# Minibinder mutations at a helix-and-loop site

The site poses a problem of mixed chemistry. A helix presents alanines and a leucine among charged side chains, while neighbouring loops combine nonpolar groups with polar backbone. A binder has to cover the greasy patches without stranding polar atoms away from water. The target is Sjogrens syndrome scleroderma autoantigen 1 from unclassified Candidatus Bathyarchaeota.

Target sequence: MSEAERRAADWLREGARMLSEACPNCGSPLFDRKGEIWCPKCNKPIIGLVERLLAASVEEEATLQRLRETLIAKLQGLEKRLRSSRNIRELTAVAHAIYMLLASLELVGKLMRGEERP

Starting minibinder, 76 residues: SYFLAIKDHAAYIADKLRGDPNASRQDKLDGLAILESMLLFINKQAPKSARLKREMRQARKAVRKAMREVRAMIAA

Modelled complex:
Amino acid sequence: MSEAERRAADWLREGARMLSEACPNCGSPLFDRKGEIWCPKCNKPIIGLVERLLAASVEEEATLQRLRETLIAKLQGLEKRLRSSRNIRELTAVAHAIYMLLASLELVGKLMRGEERP
Amino acid sequence: SYFLAIKDHAAYIADKLRGDPNASRQDKLDGLAILESMLLFINKQAPKSARLKREMRQARKAVRKAMREVRAMIAA
Repeated sequence: MSEAERRAADWLREGARMLSEACPNCGSPLFDRKGEIWCPKCNKPIIGLVERLLAASVEEEATLQRLRETLIAKLQGLEKRLRSSRNIRELTAVAHAIYMLLASLELVGKLMRGEERP
Repeated sequence: SYFLAIKDHAAYIADKLRGDPNASRQDKLDGLAILESMLLFINKQAPKSARLKREMRQARKAVRKAMREVRAMIAA
């Protein structure tokens, strides 16, 4: 059993909730640990992964602005799906996507304001 | 594999809810939602080895069994 698999099992024993979504970086299952979304292979919150991917260049501000606009557009589409959803499987998937996008949007906003730069 | 962790935890969810006389309807719905997330994750996988395929089948079976049991608790 890999360290990631052992960590995932430990998190489940500690009460973490496994999500249907996979980590965008490595494909491992994601876990909700006390309100934070974590990847057991990366051993980091999903927000930390997004932050690392964006923190690369002098052009960071322009990239953050475009990403912010894209996230808002995707949230608008997901909100429509949430209103029209008729089954719990779809509702769960849409809710998790909204959560991830809202968390990403909050981080992008903080990075644009300079509040959460590591 | 993640499949074995999923298998064990699916059984745990069902057993915990069965053994808790104070479990609310919302507790059962929450457990069912977790099990559905597990099933969706499993169904997206394409394991390449025979061992992983066996573990995936075992996990899927355990999750479906747990889902049936929790649905029955909700219907009662």

Every structure and binding outcome here comes from computation rather than measurement. Each mutant is made from, and compared with, the template, meaning the best design so far. Residues belong to the binder unless marked as the target's.

## Ala5→Val

Predicted affinity after Ala5→Val stands far above that of the starting design. The start has no reliable placement, whereas the mutant settles with Val5 against target Glu5 and Ala9. Valine's extra methyl groups probably fill space along the target helix that alanine leaves empty. This mutant becomes the template.

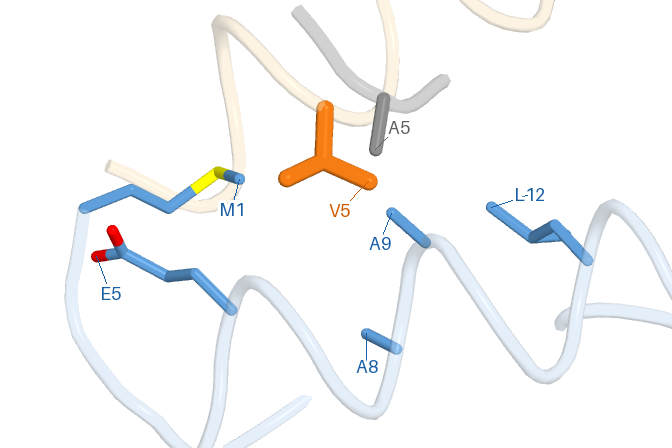
Ala5→Val, with the old side chain gray, the new one orange, and target residues including Glu5, Ala8 and Ala9 blue. Here and below, any dashes link polar atoms that lie close in one sampled model; some don't hold up in repeat predictions, and the text doesn't count them.

## Ser1→Pro

Carrying Ser1→Pro, the design is predicted to be a far weaker binder than the template. The backbone of Ser1 hydrogen-bonds to target Glu5, but the mutant cannot be placed with confidence. Proline's ring constrains the chain end, which may spoil that bond's geometry. Ser1 stays.

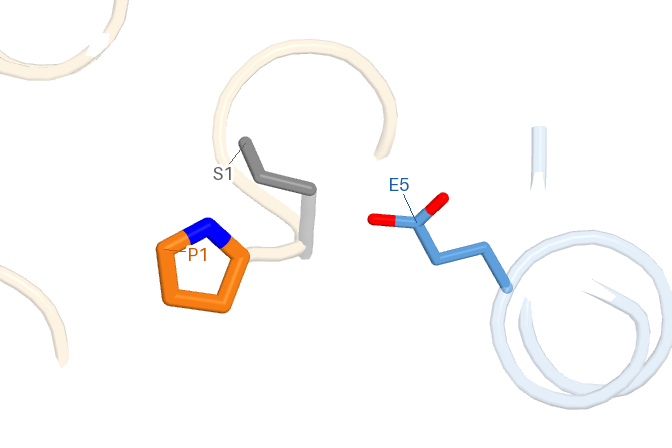
Ser1→Pro beside target Glu5.

## Ser37→Ile and Leu40→Thr

Consider Ser37→Ile with Leu40→Thr. The pair badly hurts predicted binding. In the template, Ser37 rests on target Leu19 and Leu40 on target Ser20; the mutant has no dependable pose. Crowding at 37 or lost nonpolar surface at 40 could be responsible, and neither mutation is kept.

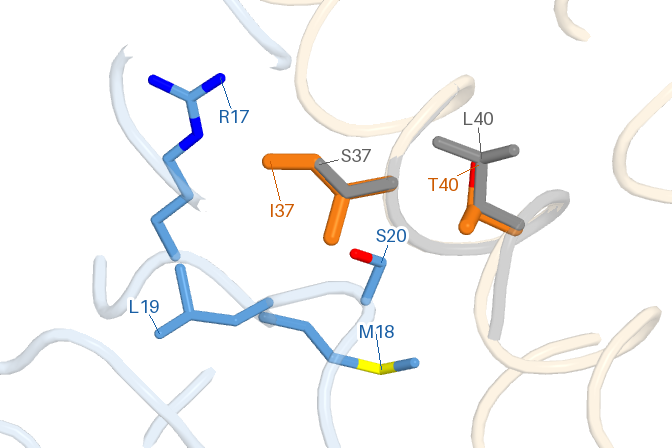
Ser37→Ile and Leu40→Thr, overlaid on the template's pose near target Leu19 and Ser20.

## Ile6→Phe and Ala33→Glu

Introduced into the template, Ile6→Phe and Ala33→Glu produce a large loss in computed binding. Beforehand, Ile6 lies against target Met18, and Ala33 has no consistent partner. Afterwards, the docking is uncertain. An aromatic ring may fit poorly beside the methionine, though the added charge could also matter. The template stands.

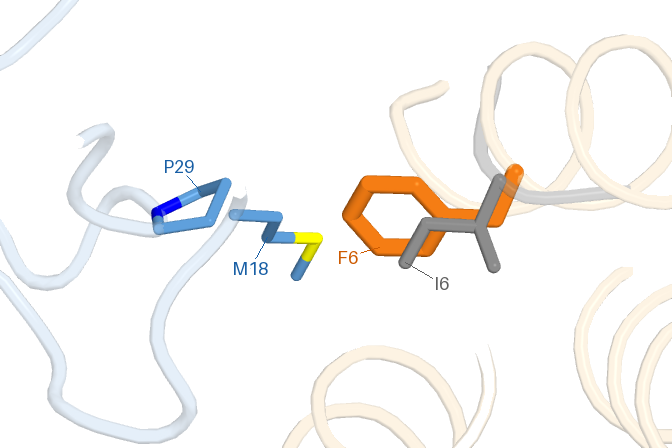
Ile6→Phe with target Met18 and Pro29.

## Phe41→Tyr

Phe41→Tyr is expected to lower affinity. Phe41, on the second helix, covers target Met18, Ser20, Ala22 and Pro29, and tyrosine keeps all but the alanine. The only addition is a hydroxyl, which suggests that this patch dislikes extra length or polarity at the ring's tip. Phe41 is retained.

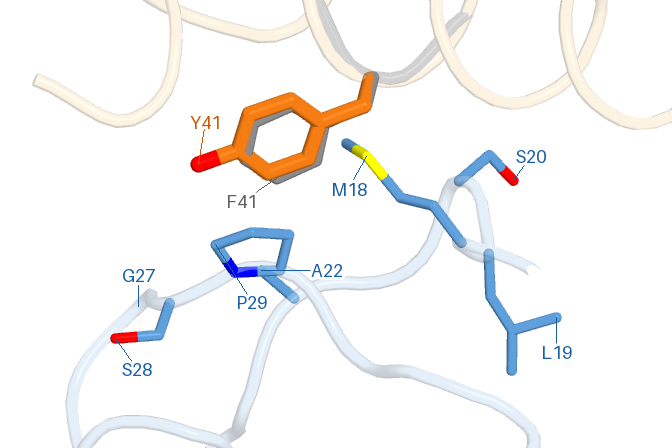
Phe41→Tyr among target Met18, Ser20, Ala22 and Pro29.

## Ser37→Thr and Phe41→Ile

Ser37→Thr and Phe41→Ile, applied together, yield a far looser binder in the model. Ser37's contact with target Leu19 and Phe41's broad loop packing give way to an unresolved interface. Both replacements branch close to the backbone and may sit awkwardly in this helix, but their effects cannot be separated. Both are dropped.

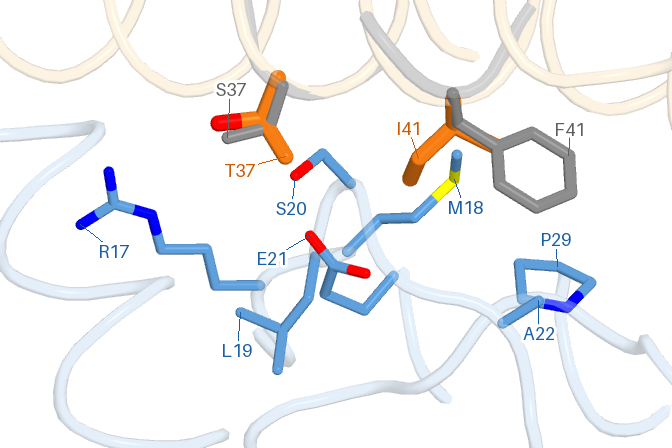
Ser37→Thr and Phe41→Ile, overlaid on the template's pose near target Met18, Leu19 and Pro29.

## Leu29→Asp and Ile34→Met

Computed affinity after Leu29→Asp and Ile34→Met stands above the template's. Neither residue at 29 touches the target consistently, and Met34 leans on target Arg17 as isoleucine does, so the contacts do not explain the gain. Both second-helix mutations enter the template.

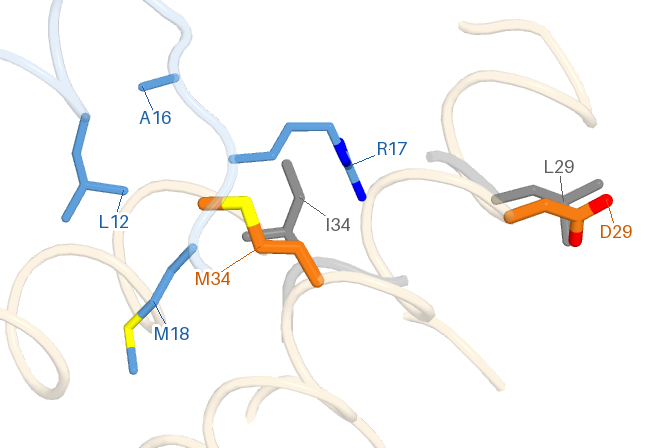
Leu29→Asp and Ile34→Met, with target Ala16, Arg17 and Met18.

## Met34→Asn and Phe41→Trp

With Met34→Asn and Phe41→Trp, the design is modelled as a weaker binder. Asn34 stays against target Arg17 and adds a hydrogen bond to the backbone of target Met18. Trp41 keeps target Met18, Ser20 and Pro29 but loses target Ala22 and Ser28, so the larger ring may seat less well. The pair is set aside.

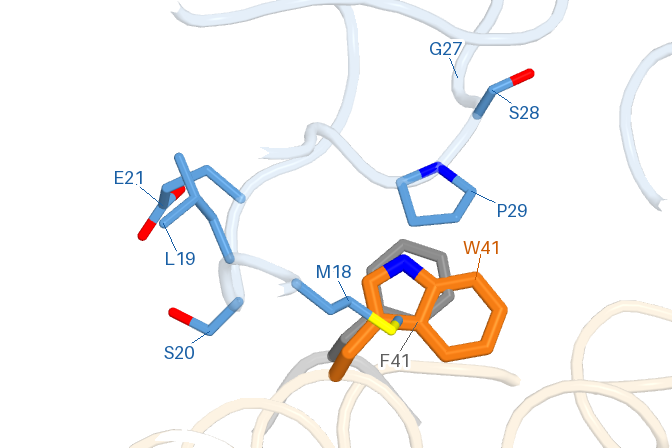
Phe41→Trp among target Met18, Ser20, Ser28 and Pro29.

## Ser1→Ala and Ser37→Ala

Take Ser1→Ala with Ser37→Ala. Together they greatly hurt predicted binding. The binder shifts, and neither alanine holds a contact: position 1 loses target Glu5, and position 37 loses target Leu19 and Ser20. Lys44 also loses its hydrogen bond to the backbone of target Ser20. Small size alone seems insufficient at one or both positions, and the serines remain.

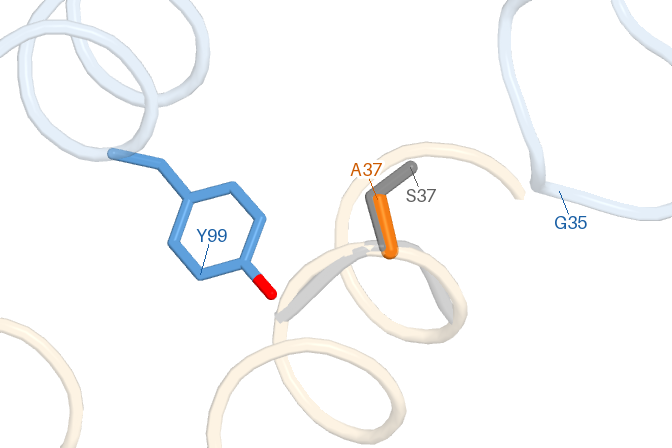
Ser37→Ala, with the template overlaid on the mutant's pose and target Gly35 and Tyr99 drawn.

## Met34→Asn

Introduced alone, Met34→Asn produces essentially no net change in computed binding. Asparagine again keeps target Arg17 and bonds to the backbone of target Met18, a gain perhaps offset by the cost of dehydrating an amide. This points to tryptophan as the liability in the earlier pairing with Phe41→Trp. The template keeps Met34.

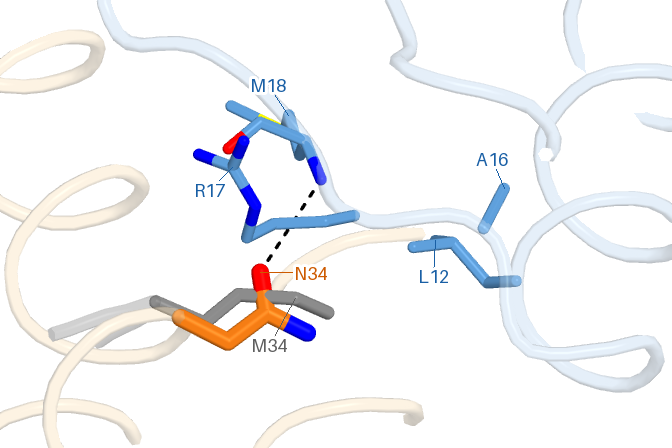
Met34→Asn beside target Ala16, Arg17 and Met18.

## His9→Met and Met34→Lys

His9→Met with Met34→Lys is expected to lower affinity. On the first helix, His9 touches target Leu12, while methionine also reaches target Ala9 and Arg13. Lys34 keeps target Arg17 and bonds to the backbone of target Gly15. Tyr12 and Lys44 gain contacts too, but Ser37, Leu40 and Phe41 lose target Leu19, Ser20 and Ala22, respectively. That lost packing, or lysine's charge beside an arginine, may outweigh the additions. Neither mutation is kept.

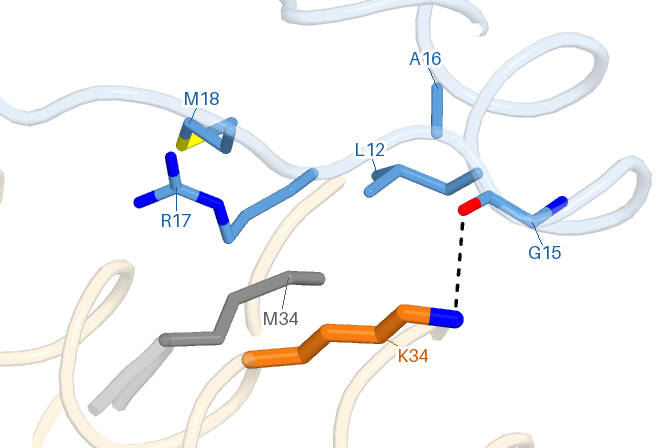
Met34→Lys beside target Gly15, Arg17 and Met18.

## His9→Gln and Asp30→Asn

Applying His9→Gln and Asp30→Asn yields a much looser predicted binder. Gln9 adds target Arg13 to the contact with target Leu12, while position 30 loses its backbone hydrogen bond to target Arg17. Tyr12, Met34 and Lys44 gain packing, but Tyr2 lets go of target Ala4 and Ser28, including its hydrogen bond. The interface seems to trade useful contacts for poorer ones, and the template is unchanged.

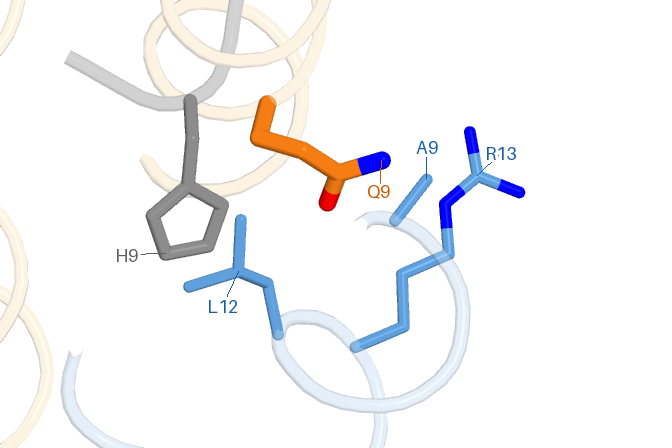
His9→Gln facing target Ala9, Leu12 and Arg13.

## Met34→Glu

Predicted affinity after Met34→Glu stands about level with the template's. Like asparagine, glutamate keeps target Arg17 and adds a hydrogen bond to the backbone of target Met18. No salt bridge appears, so a nearby opposite charge brings no evident advantage. Met34 stays.

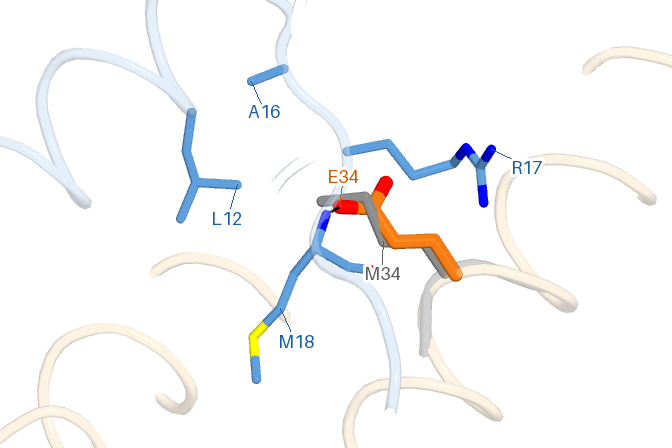
Met34→Glu beside target Arg17 and Met18.

## Tyr2→Leu and Ser37→Trp

Carrying Tyr2→Leu and Ser37→Trp, the design is expected to bind far more weakly. Tyr2 spans target Ala4, Glu5 and Ala8 in the helix and target Ser28, Pro29 and Pro40 in the loops, hydrogen-bonding to the serine. Ser37 sits against target Leu19 and Ser20. The mutant finds no convincing arrangement, possibly because leucine cannot bridge that span or tryptophan crowds the loop. Both are discarded.

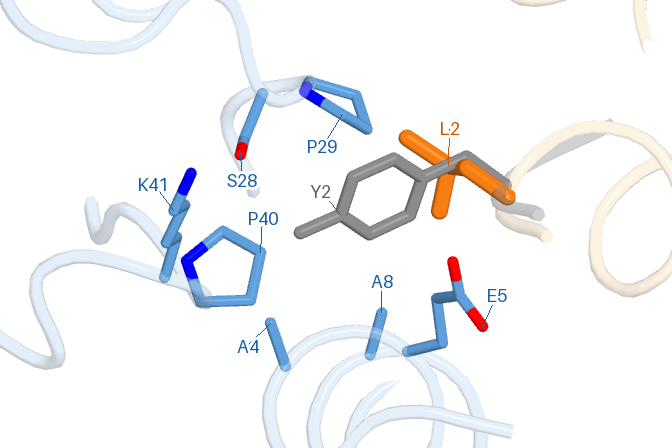
Tyr2→Leu, overlaid on the template's pose near target Glu5, Ser28 and Pro40.

## His9→Ile and Ser37→Thr

Now consider His9→Ile with Ser37→Thr. They severely hurt modelled binding and are not kept. His9 meets target Leu12 and Ser37 meets target Leu19 and Ser20, but the mutant's placement is too uncertain to assign contacts. Both mutants containing Thr37 behave this way, hinting at little room there, although threonine is never tested alone.

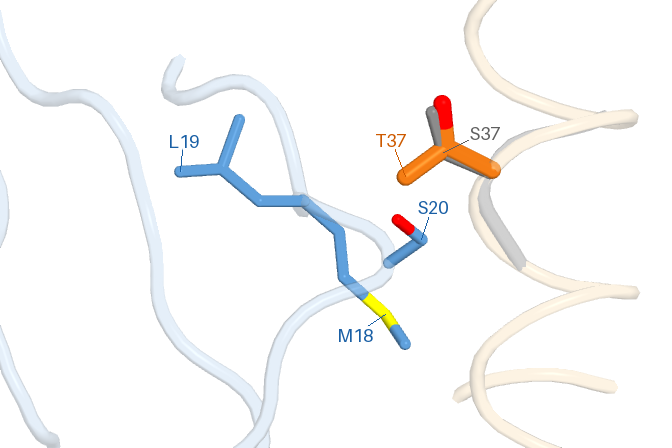
Ser37→Thr, overlaid on the template's pose near target Met18, Leu19 and Ser20.

## His9→Gly and Met34→Asn

Introduced together, His9→Gly and Met34→Asn produce a gain in predicted binding. Gly9 only grazes target Leu12, histidine's former partner. Asn34 keeps target Arg17 and bonds to the backbones of both target Ala16 and Met18. Val5 gains target Ala8, and Tyr12 lies against target Arg13, bonding to its backbone. Since Asn34 alone is neutral, glycine appears to matter, by itself or with asparagine, perhaps by letting its neighbours approach more closely. This mutant becomes the template.

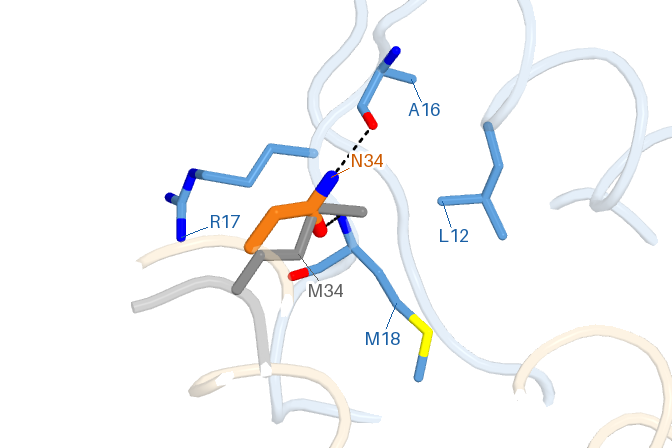
Met34→Asn with target Leu12, Ala16, Arg17 and Met18.

## Ser1→Tyr

Ser1→Tyr is expected to lower affinity. The backbone hydrogen bond to target Glu5 disappears, and the ring finds no lasting partner. A side chain can apparently influence a backbone contact, perhaps by repositioning the flexible chain end. Ser1 stays.

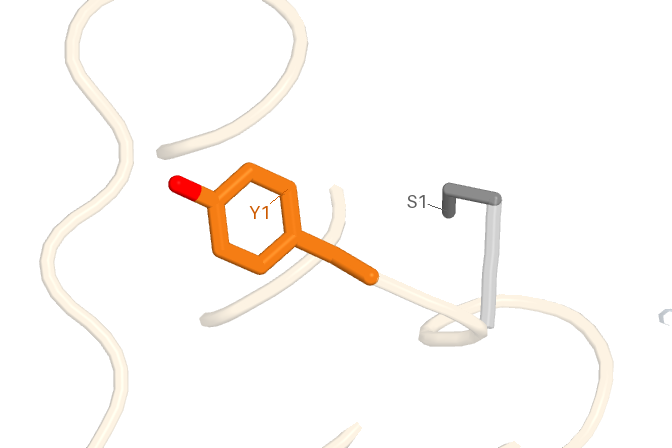
Ser1→Tyr, with the template overlaid on the mutant's pose and no target residue close enough to draw.

## Tyr2→Gln and Val5→Met

Tyr2→Gln and Val5→Met, applied to the template, yield a looser binder by computation. Gln2 makes only a backbone hydrogen bond to target Glu5, giving up tyrosine's bridge between helix and loops. Met5 keeps target Glu5 and Ala8 but loses target Ala9, and Tyr12 loses its bond to target Arg13. The missing ring is a plausible cause, though methionine may contribute. Neither is adopted.

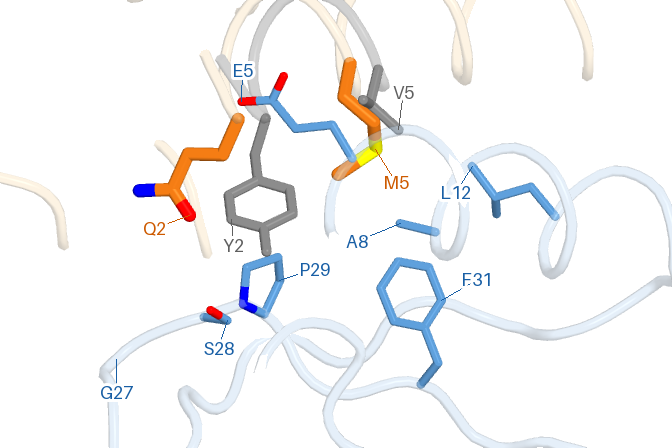
Tyr2→Gln and Val5→Met near target Glu5, Ala8, Ser28 and Pro29.

## What the target wants

The best design of the series carries Ala5→Val, His9→Gly, Leu29→Asp and Ile34→Asn. It has a confidently modelled interface and is predicted to bind far better than the start.

Final sequence: SYFLVIKDGAAYIADKLRGDPNASRQDKDDGLANLESMLLFINKQAPKSARLKREMRQARKAVRKAMREVRAMIAA

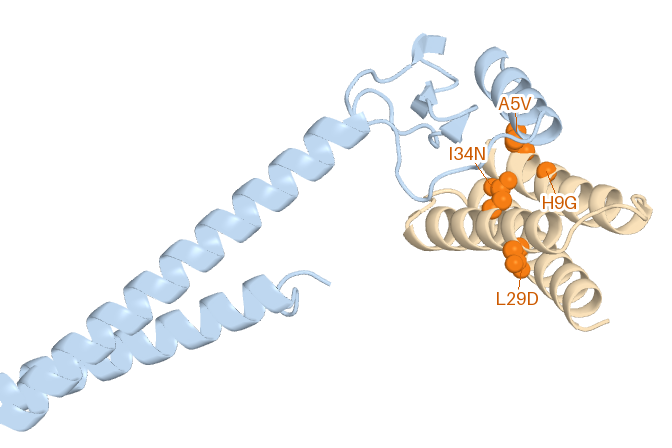
The final complex, with the target pale blue, the binder pale orange and side chains that differ from the start as orange spheres.

Along the first helix, the predictions favor a tyrosine at 2 to bridge the target's helix and loops, and a compact, nonpolar valine at 5 against the target's alanines. Ser1 ties the chain end to target Glu5, and Ile6 covers target Met18. Glycine at 9, tested only with Asn34, may leave room for Tyr12 to bond to target Arg13.

On the second helix, they favor serine at 37 beside target Leu19, and phenylalanine over tyrosine or tryptophan at 41. Met38 covers target Leu12 and Met18, while Leu40 and Lys44 engage target Ser20, though none of these is varied alone. Position 34 accepts methionine, glutamate or asparagine, and an extra hydrogen bond there does not by itself improve predicted binding.

The predictions argue against proline or tyrosine at 1, alanine at 5 and a larger ring at 41. Less certainly, because the evidence comes from paired mutations, they also disfavor replacing Tyr2 or Ser37, or putting methionine, glutamine or isoleucine at 9.